Scientist: What is the target, and where does the binder sit on it?

Colleague: It is methylated-DNA--[protein]-cysteine S-methyltransferase, a DNA repair protein from Anaerovibrio. The site combines an extended loop with neighboring helices. The structures and outcomes we discuss are computed predictions, plausible but untested by experiment.

Scientist: The target sequence is: MKTDRYLYVTPDGFANLILSVAGGVLTEVSFVKDEARDGLPKAIACHDVPEYARAVNEARESGKGEDAISLAVKWLDIYFAGGRPDFLPPYELRNVTPFRQQVMDLLLAIPYGQTVTYGELAKRLAEQNGRGKMSAQAVGQAVGWNPIGIMIPCHRVLGAGGRLTGYAGGIANKKALLRLENAGSFEAGLLQL

The starting design, a 63-residue minibinder, is: GSEKRFVFFQITLKEFEEIYNKFKNSPEVKIQKSDDITFIQYKDIKFIITDNAIFIRKPYEDQ

Modelled complex:
């Protein structure tokens, strides 16, 4: 299956994102760490390559694009504007184990602007599996495996005491994501005051 | 194939009832509650129910 890769240009304070699509589904959302090391063509962004730029622009302008890349761009545009997307593009978790799928589903349940600890996830998993205890280390490894960054919100998982202990996209991006969501949560709360 | 392809989105209570009522009496339905979250699974369909929202994760068919 051919994988198509796109570069989404993020606002200041975030690294840019790699978006991968194969067989009509989203397979990757990840922060770019080093464009040369990550194998991306230099300076290629969705807006710098005519076919990618057109797809991204059409998704932004119409708001009705239904393919995976158009929905991914729409999702990210809403999110980085401080909004709360209520969907995911069609996606695939390749080589997912039942345990990893279970962890991904628990991550999806963490509301925008909220966080949980690895210990809390481990407790929920133990309850779901009829076990008295679940390894926080095993949970952390599964959380870190997440291929669909941001949209499956592994950045909302913290260490004990609220520590930003790790993130596949780097601690700076995790902090920026959480800061963005805190501002969005505050603005939504003002409507209730 | 054997690949796990999904869509995930928020649904209304009415949409939840319309879908769930089709299989609610099946012995294959699994209901798991943890704190303020309820999971309901039937085959590859999973509902995630929180205090404020209902989500569905369901199989996606390629076009």
């Amino acid at each position: 299956m051919k994988t198509d890769r796109y570069l989404y240009v993020t606002p200041d304070g975030f690294a840019n994102l790699i978006l991968s699509v194969a067989g009509g589904v989203l397979t990757e959302v990840s922060f770019v760490k080093d464009e040369a090391r990550d194998g991306l063509p230099k300076a290629i962004a969705c807006h710098d390559v005519p076919e990618y730029a057109r797809a991204v622009n059409e998704a932004r302008e119409s708001g009705k694009g239904e393919d995976a890349i158009s929905l991914a761009v729409k999702w990210l545009d809403i999110y980085f504007a401080g909004g709360r997307p209520d969907f995911l593009p069609p996606y695939e978790l390749r080589n997912v184990t039942p345990f990893r799928q279970q962890v991904m589903d628990l991550l999806l349940a963490i509301p925008y602007g909220q966080t949980v600890t690895y210990g809390e996830l481990a407790k929920r998993l133990a309850e779901q599996n009829g076990r008295g205890k679940m390894s926080a280390q095993a949970v952390g490894q599964a959380v870190g495996w997440n291929p669909i960054g941001i949209m499956i919100p592994c950045h909302r998982v913290l260490g004990a005491g609220g520590r930003l202990t790790g993130y596949a996209g780097g601690i700076a991006n995790k902090k920026a994501l959480l800061r963005l969501e805190n501002a969005g949560s505050f603005e939504a709360g003002l409507l209730q005051l | 194939g054997s690949e796990k392809r999904f869509v995930f989105f928020q649904i209304t209570l009415k949409e939840f009832e319309e879908i769930y009522n089709k299989f609610k009496n099946s012995p294959e339905v699994k209901i798991q509650k943890s704190d303020d979250i309820t999971f309901i699974q039937y085959k590859d369909i999973k509902f995630i129910i929180t205090d404020n929202a209902i989500f569905i994760r369901k199989p996606y068919e390629d076009q």

The first trial changes binder Tyr60 to Arg. This loop tyrosine rests against target Val25 and Pro90. What happens?

Colleague: The calculation rates it about level, so the start remains the working design. Arginine keeps target Val25, forms a salt bridge with Glu92 and hydrogen-bonds to the Gly23 backbone. The pose shifts, however, and binder Lys4 and Arg5 lose hydrogen bonds, so gains and losses may cancel.

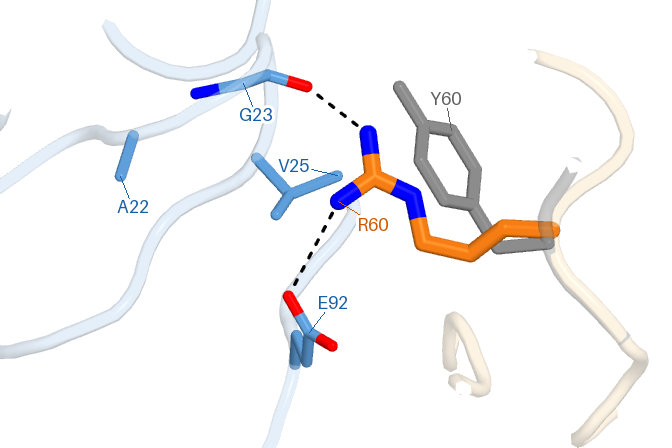
Binder Tyr60 to Arg near target Gly23, Val25 and Glu92, overlaid on the new pose, with the old side chain gray, the new one orange and target residues blue. The close-ups each come from a single predicted structure, whose polar contacts are dashed; only those that persist from model to model count as bonds in the text.

Scientist: What about binder Gln10 to Tyr with Tyr60 to Val? Gln10, on the first strand, pairs its backbone with target Asp86, while Tyr60 touches target Val25 and Pro90.

Colleague: The pair is disfavored by the calculation. No reliable pose emerges, so neither substitution can be singled out.

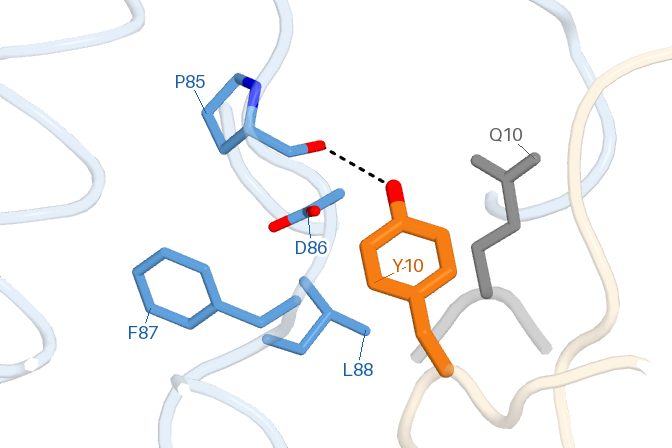
Binder Gln10 to Tyr beside target Asp86, Phe87 and Leu88.

Scientist: Binder Ile48, on the fourth strand, lies against Asp105 and Ala109 of a target helix. How does Ile48 to His fare?

Colleague: The calculation disfavors it and cannot place the binder with confidence. A polar ring may fit this helix surface less well than a branched hydrocarbon.

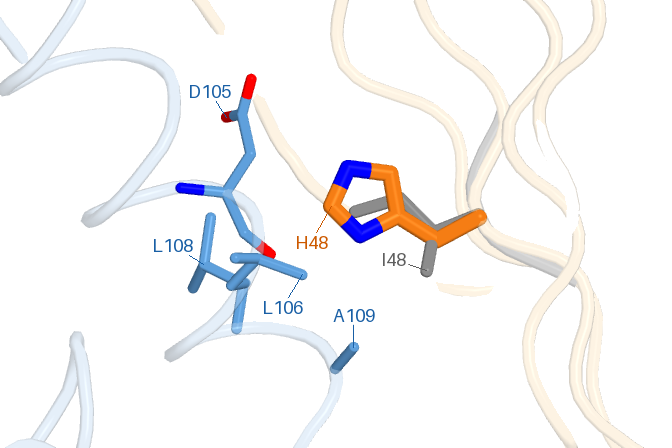
Binder Ile48 to His, overlaid on the earlier pose, near target Asp105, Leu108 and Ala109.

Scientist: Take binder Phe9 to Tyr with Ser34 to Val. Phe9, on the first strand, touches target Phe87. Ser34, on the second, touches target Arg124 and hydrogen-bonds to Glu127.

Colleague: This pair is strongly favored and becomes the working design. Tyr9 still meets target Phe87, while Val34 trades the hydrogen bond for packing against target Arg124, Glu127 and Gln128. Valine suits a strand and may cover the hydrocarbon portions of those long side chains, though this trial cannot divide the credit.

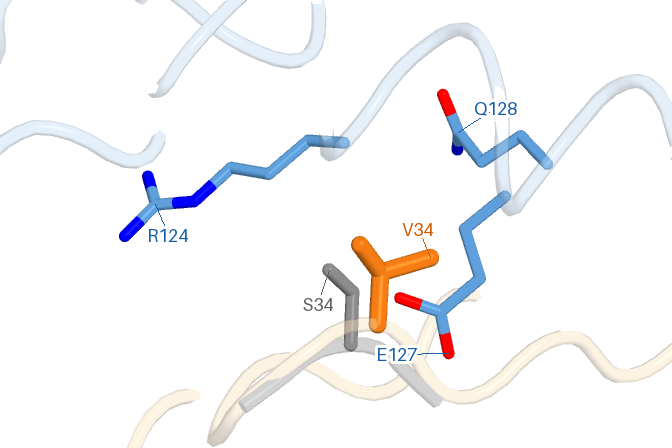
Binder Ser34 to Val beside target Arg124, Glu127 and Gln128.

Scientist: And binder Lys4 to Arg? That loop lysine shares a backbone hydrogen bond with target Leu93.

Colleague: It is disfavored. Arginine preserves the charge but makes no lasting contact with the target. Perhaps the different side chain alters how the loop presents its backbone.

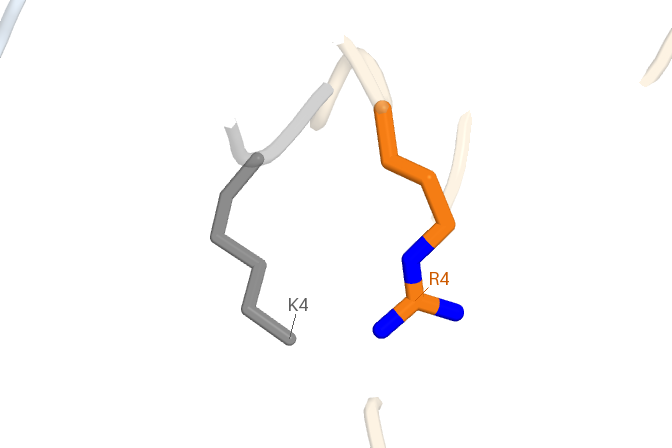
Binder Lys4 to Arg, overlaid on the new pose, with no target residue close enough to draw.

Scientist: Suppose we combine binder Arg5 to Tyr with Phe6 to Lys. Arg5, in the loop, touches target Gly23 and Val25 and forms a salt bridge with Glu92. Phe6, on the first strand, pairs backbones with target Tyr91 and packs against it and Gln101.

Colleague: The calculation strongly disfavors that, and the pose is uncertain. Removing both a salt bridge and aromatic packing is a plausible cause.

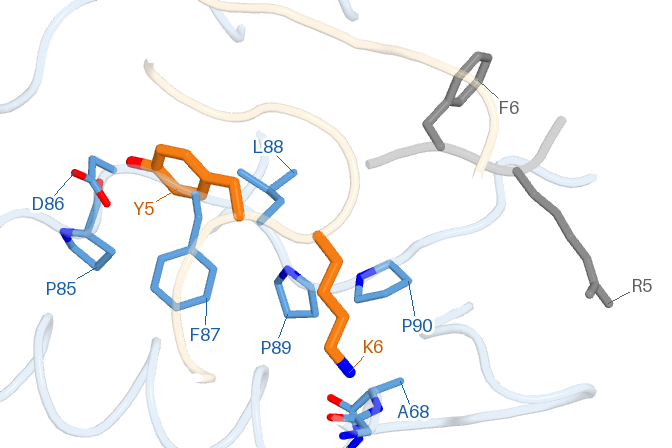
Binder Arg5 to Tyr and Phe6 to Lys, overlaid on the earlier pose, with target residues including Phe87, Leu88 and Pro90.

Scientist: How about binder Lys4 to Met with Ile48 to Leu? Lys4 has its backbone bond to target Leu93, and Ile48 meets target Asp105 and Ala109.

Colleague: They are strongly disfavored together. Met4 has no stable partner, and Leu48 keeps target Asp105 but touches Leu108 instead of Ala109. The lost hydrogen bond, the altered branching or both could be responsible.

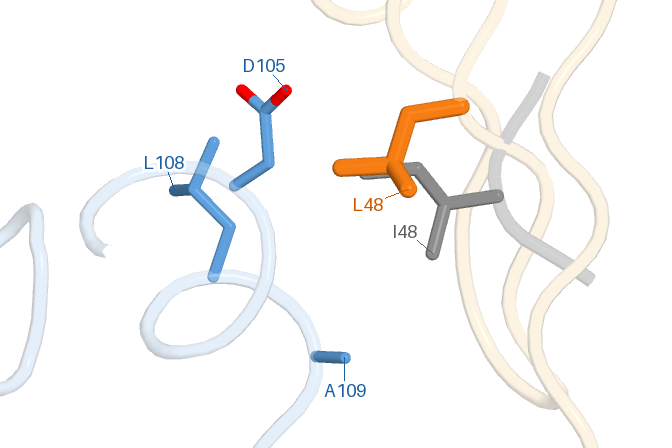
Binder Ile48 to Leu beside target Asp105, Leu108 and Ala109.

Scientist: Binder Val34 sits against target Arg124, Glu127 and Gln128. What does Val34 to Ala do?

Colleague: It is disfavored by the calculation. Of those three partners, alanine reaches only Arg124, and new hydrogen bonds from binder Gln32 and Asp35 apparently do not compensate. This suggests that valine's bulk contributes in its own right.

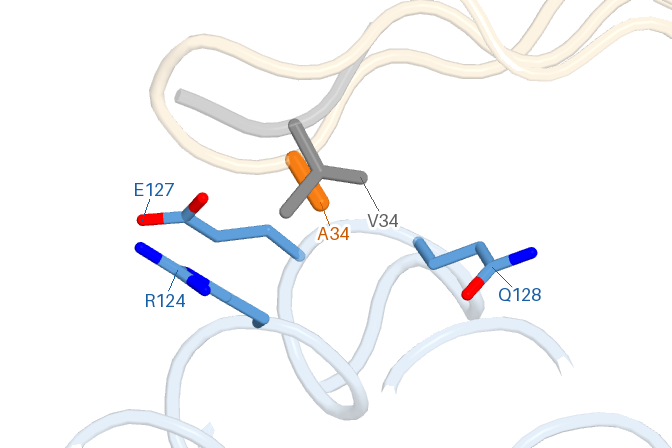
Binder Val34 to Ala beside target Arg124, Glu127 and Gln128.

Scientist: Consider binder Phe6 to Leu with Ile48 to Asn. Phe6 contacts target Tyr91 and Gln101, and Ile48 contacts target Asp105 and Ala109.

Colleague: This trial is strongly disfavored, with no dependable pose. Losing a ring at one position and adding polarity at the other may weaken two packing patches at once.

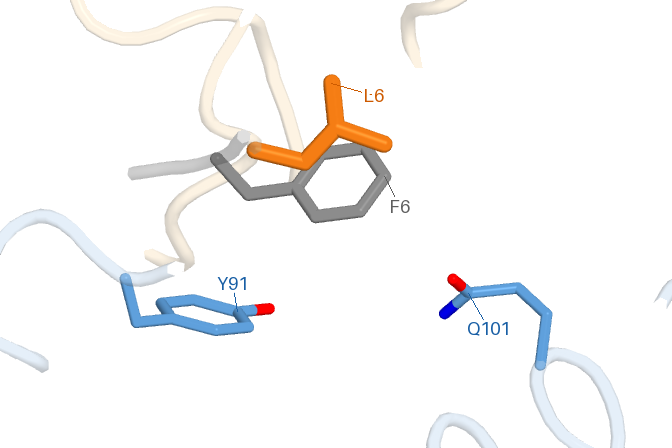
Binder Phe6 to Leu, overlaid on the earlier pose, near target Tyr91 and Gln101.

Scientist: On the first strand, binder Val7 rests on target Pro90. What comes of Val7 to Tyr?

Colleague: The calculation disfavors it by a wide margin. Tyrosine still touches target Pro90, so the contacts do not explain the drop.

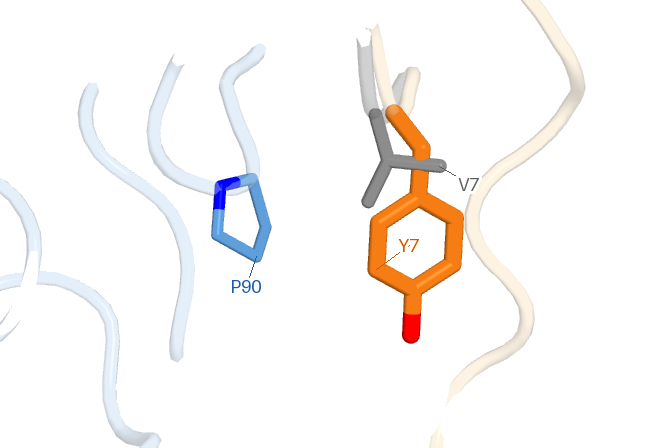
Binder Val7 to Tyr beside target Pro90.

Scientist: And binder Thr50 to Val? This loop threonine only grazes target Ala109.

Colleague: It is strongly disfavored, and the binder's placement becomes uncertain. The side chains are similar in size, so threonine's hydroxyl may help shape the loop. Its slight target contact offers little explanation.

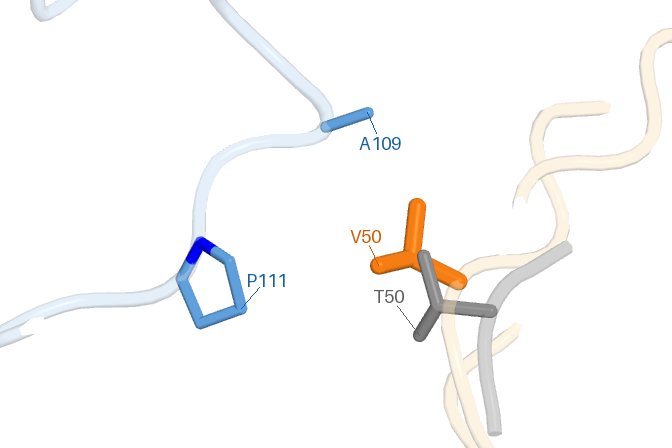
Binder Thr50 to Val, overlaid on the earlier pose, near target Ala109 and Pro111.

Scientist: Binder Phe39, on the third strand, leans on target Asp105 and Leu106. What about Phe39 to Thr?

Colleague: That is heavily disfavored by the calculation. Threonine makes no sustained target contact, the pose moves, and backbone bonds to target Tyr91 and Leu93 disappear. The large ring probably spans a gap to the helix that threonine cannot fill.

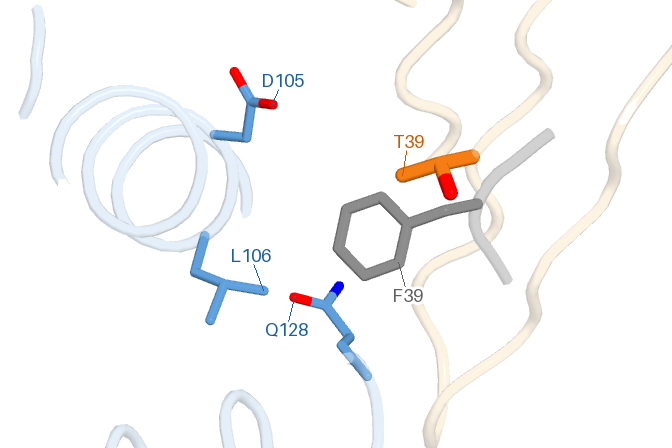
Binder Phe39 to Thr with target Asp105, Leu106 and Gln128.

Scientist: What if binder Lys4 to Glu accompanies Phe6 to Lys? The old residues pair backbones with target Leu93 and Tyr91 respectively, and the ring touches target Tyr91 and Gln101.

Colleague: The calculation strongly disfavors the combination and finds no trustworthy pose. Glutamate might be repelled by target Glu92, and lysine might replace the ring poorly, but neither effect is isolated.

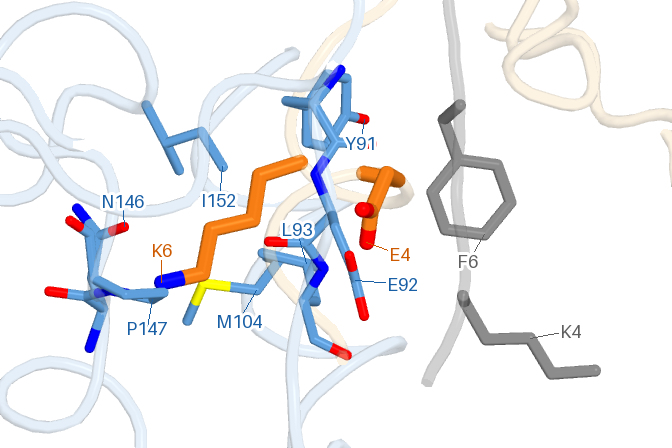
Binder Lys4 to Glu and Phe6 to Lys, overlaid on the earlier pose, near target Tyr91, Glu92 and Leu93.

Scientist: Binder Asn52 sits in a loop without a regular target partner. How does Asn52 to Phe fare?

Colleague: It is favored and joins the working design. The ring lies against target Ala109, Ile110 and Pro111, likely adding nonpolar burial. The pose also shifts: binder Lys4 and Phe6 lose their backbone bonds, and binder Phe8 now pairs with target Tyr91.

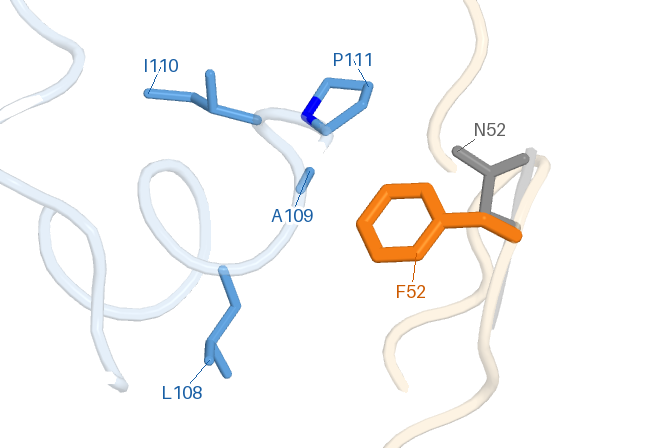
Binder Asn52 to Phe, overlaid on the new pose, near target Ala109, Ile110 and Pro111.

Scientist: Take binder Val7 to Glu with Gln10 to Phe. Val7 now touches target Val25 and Pro90, while Gln10 meets target Phe87 and hydrogen-bonds to the Asp86 backbone.

Colleague: Together they are strongly disfavored, leaving the pose unresolved. A charge against a nonpolar patch could be costly, as could losing glutamine's hydrogen bond.

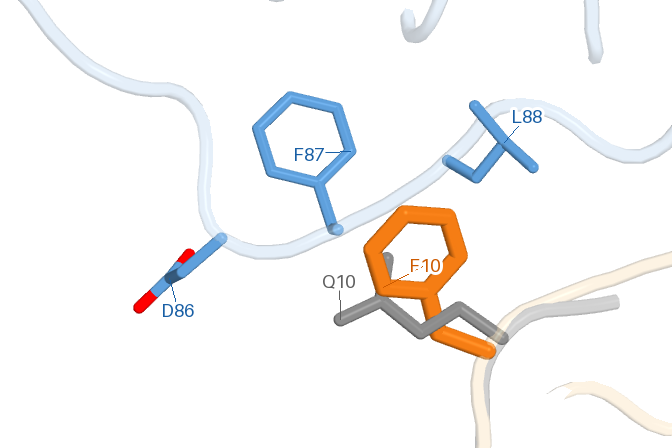
Binder Gln10 to Phe, overlaid on the earlier pose, near target Asp86, Phe87 and Leu88.

Scientist: What about binder Phe8 to Thr, on the first strand? Besides its backbone pairing, Phe8 packs against target Tyr91, Leu93 and Gln101.

Colleague: The calculation favors it, so it enters the working design. Threonine keeps the backbone bond and packing with target Tyr91, while binder Arg57 gains contact with target Gln101 and a salt bridge to Asp105. A smaller, strand-friendly residue may let its neighbors settle closer.

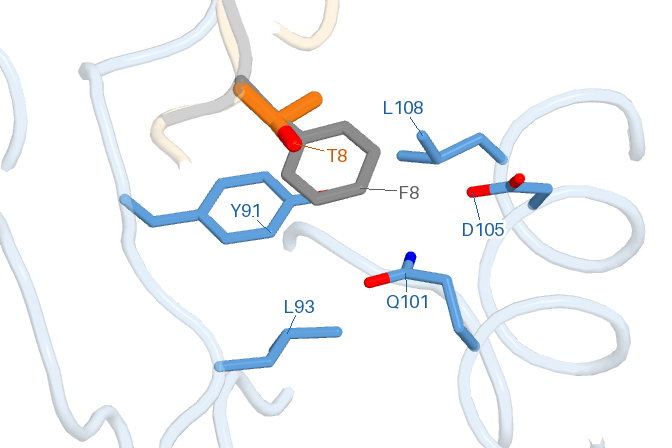
Binder Phe8 to Thr with target Tyr91, Leu93, Gln101 and Asp105.

Scientist: And binder Gln10 to Asp? The glutamine hydrogen-bonds to the backbone of target Asp86 and touches Phe87 and Leu88.

Colleague: The calculation is essentially indifferent, and the working design keeps Gln10. Aspartate retains both packing partners and bonds to the backbone of target Leu88 instead, apparently an even trade.

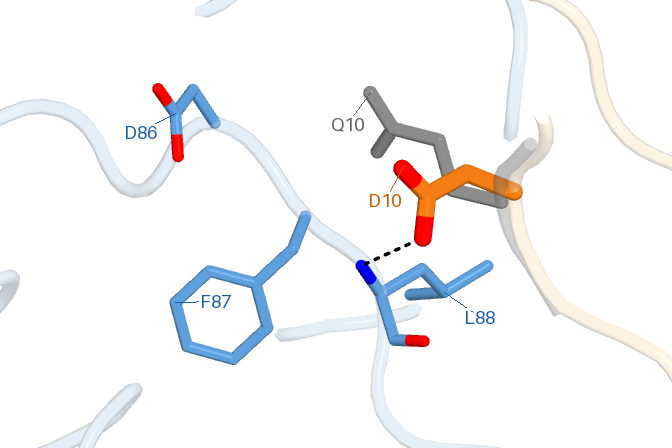
Binder Gln10 to Asp beside target Asp86, Phe87 and Leu88.

Scientist: Which design ranks best overall?

Colleague: The one carrying Phe8 to Thr, Phe9 to Tyr, Ser34 to Val and Asn52 to Phe. It is strongly favored over the start, and its interface is predicted with confidence.

Its sequence is: GSEKRFVTYQITLKEFEEIYNKFKNSPEVKIQKVDDITFIQYKDIKFIITDFAIFIRKPYEDQ

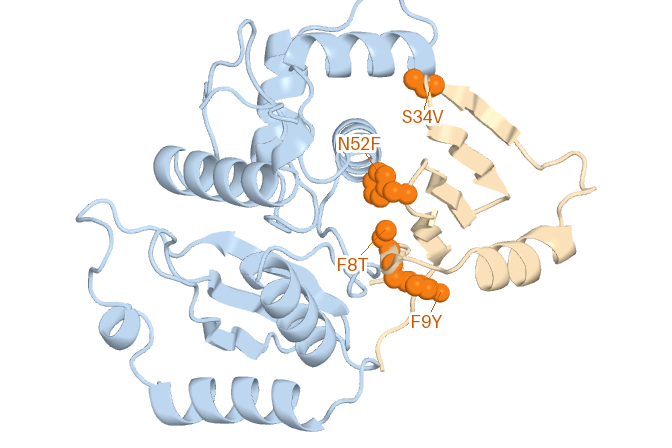
The whole final complex, with the target pale blue, the binder pale orange and side chains that differ from the start as orange spheres.

Scientist: So what does this target want from a binder?

Colleague: Along the target's loop, the predictions favor a strand that pairs with target Tyr91 and carries compact side chains, valine at binder position 7 and threonine at 8. Position 10 accepts glutamine or aspartate, each hydrogen-bonding to the target backbone. Binder Tyr9 touches target Pro90, though its separate value is unknown.

Across the helices, they favor nonpolar packing: binder Val34 against target Arg124 and Gln128, binder Phe39 against target Leu106, binder Ile48 against target Asp105, and binder Phe52 over target Ala109 to Pro111. Modelled salt bridges link binder Arg5 to target Glu92, binder Asp35 to target Arg124, and binder Lys46 and Arg57 to target Asp105, although no trial isolates them.

In the binder, the predictions argue against shrinking Val34 or Phe39, and against arginine at 4, tyrosine at 7, histidine at 48 or valine at 50. Replacing Phe6 or putting an aromatic ring at 10 also looks risky, but that evidence comes only from paired substitutions.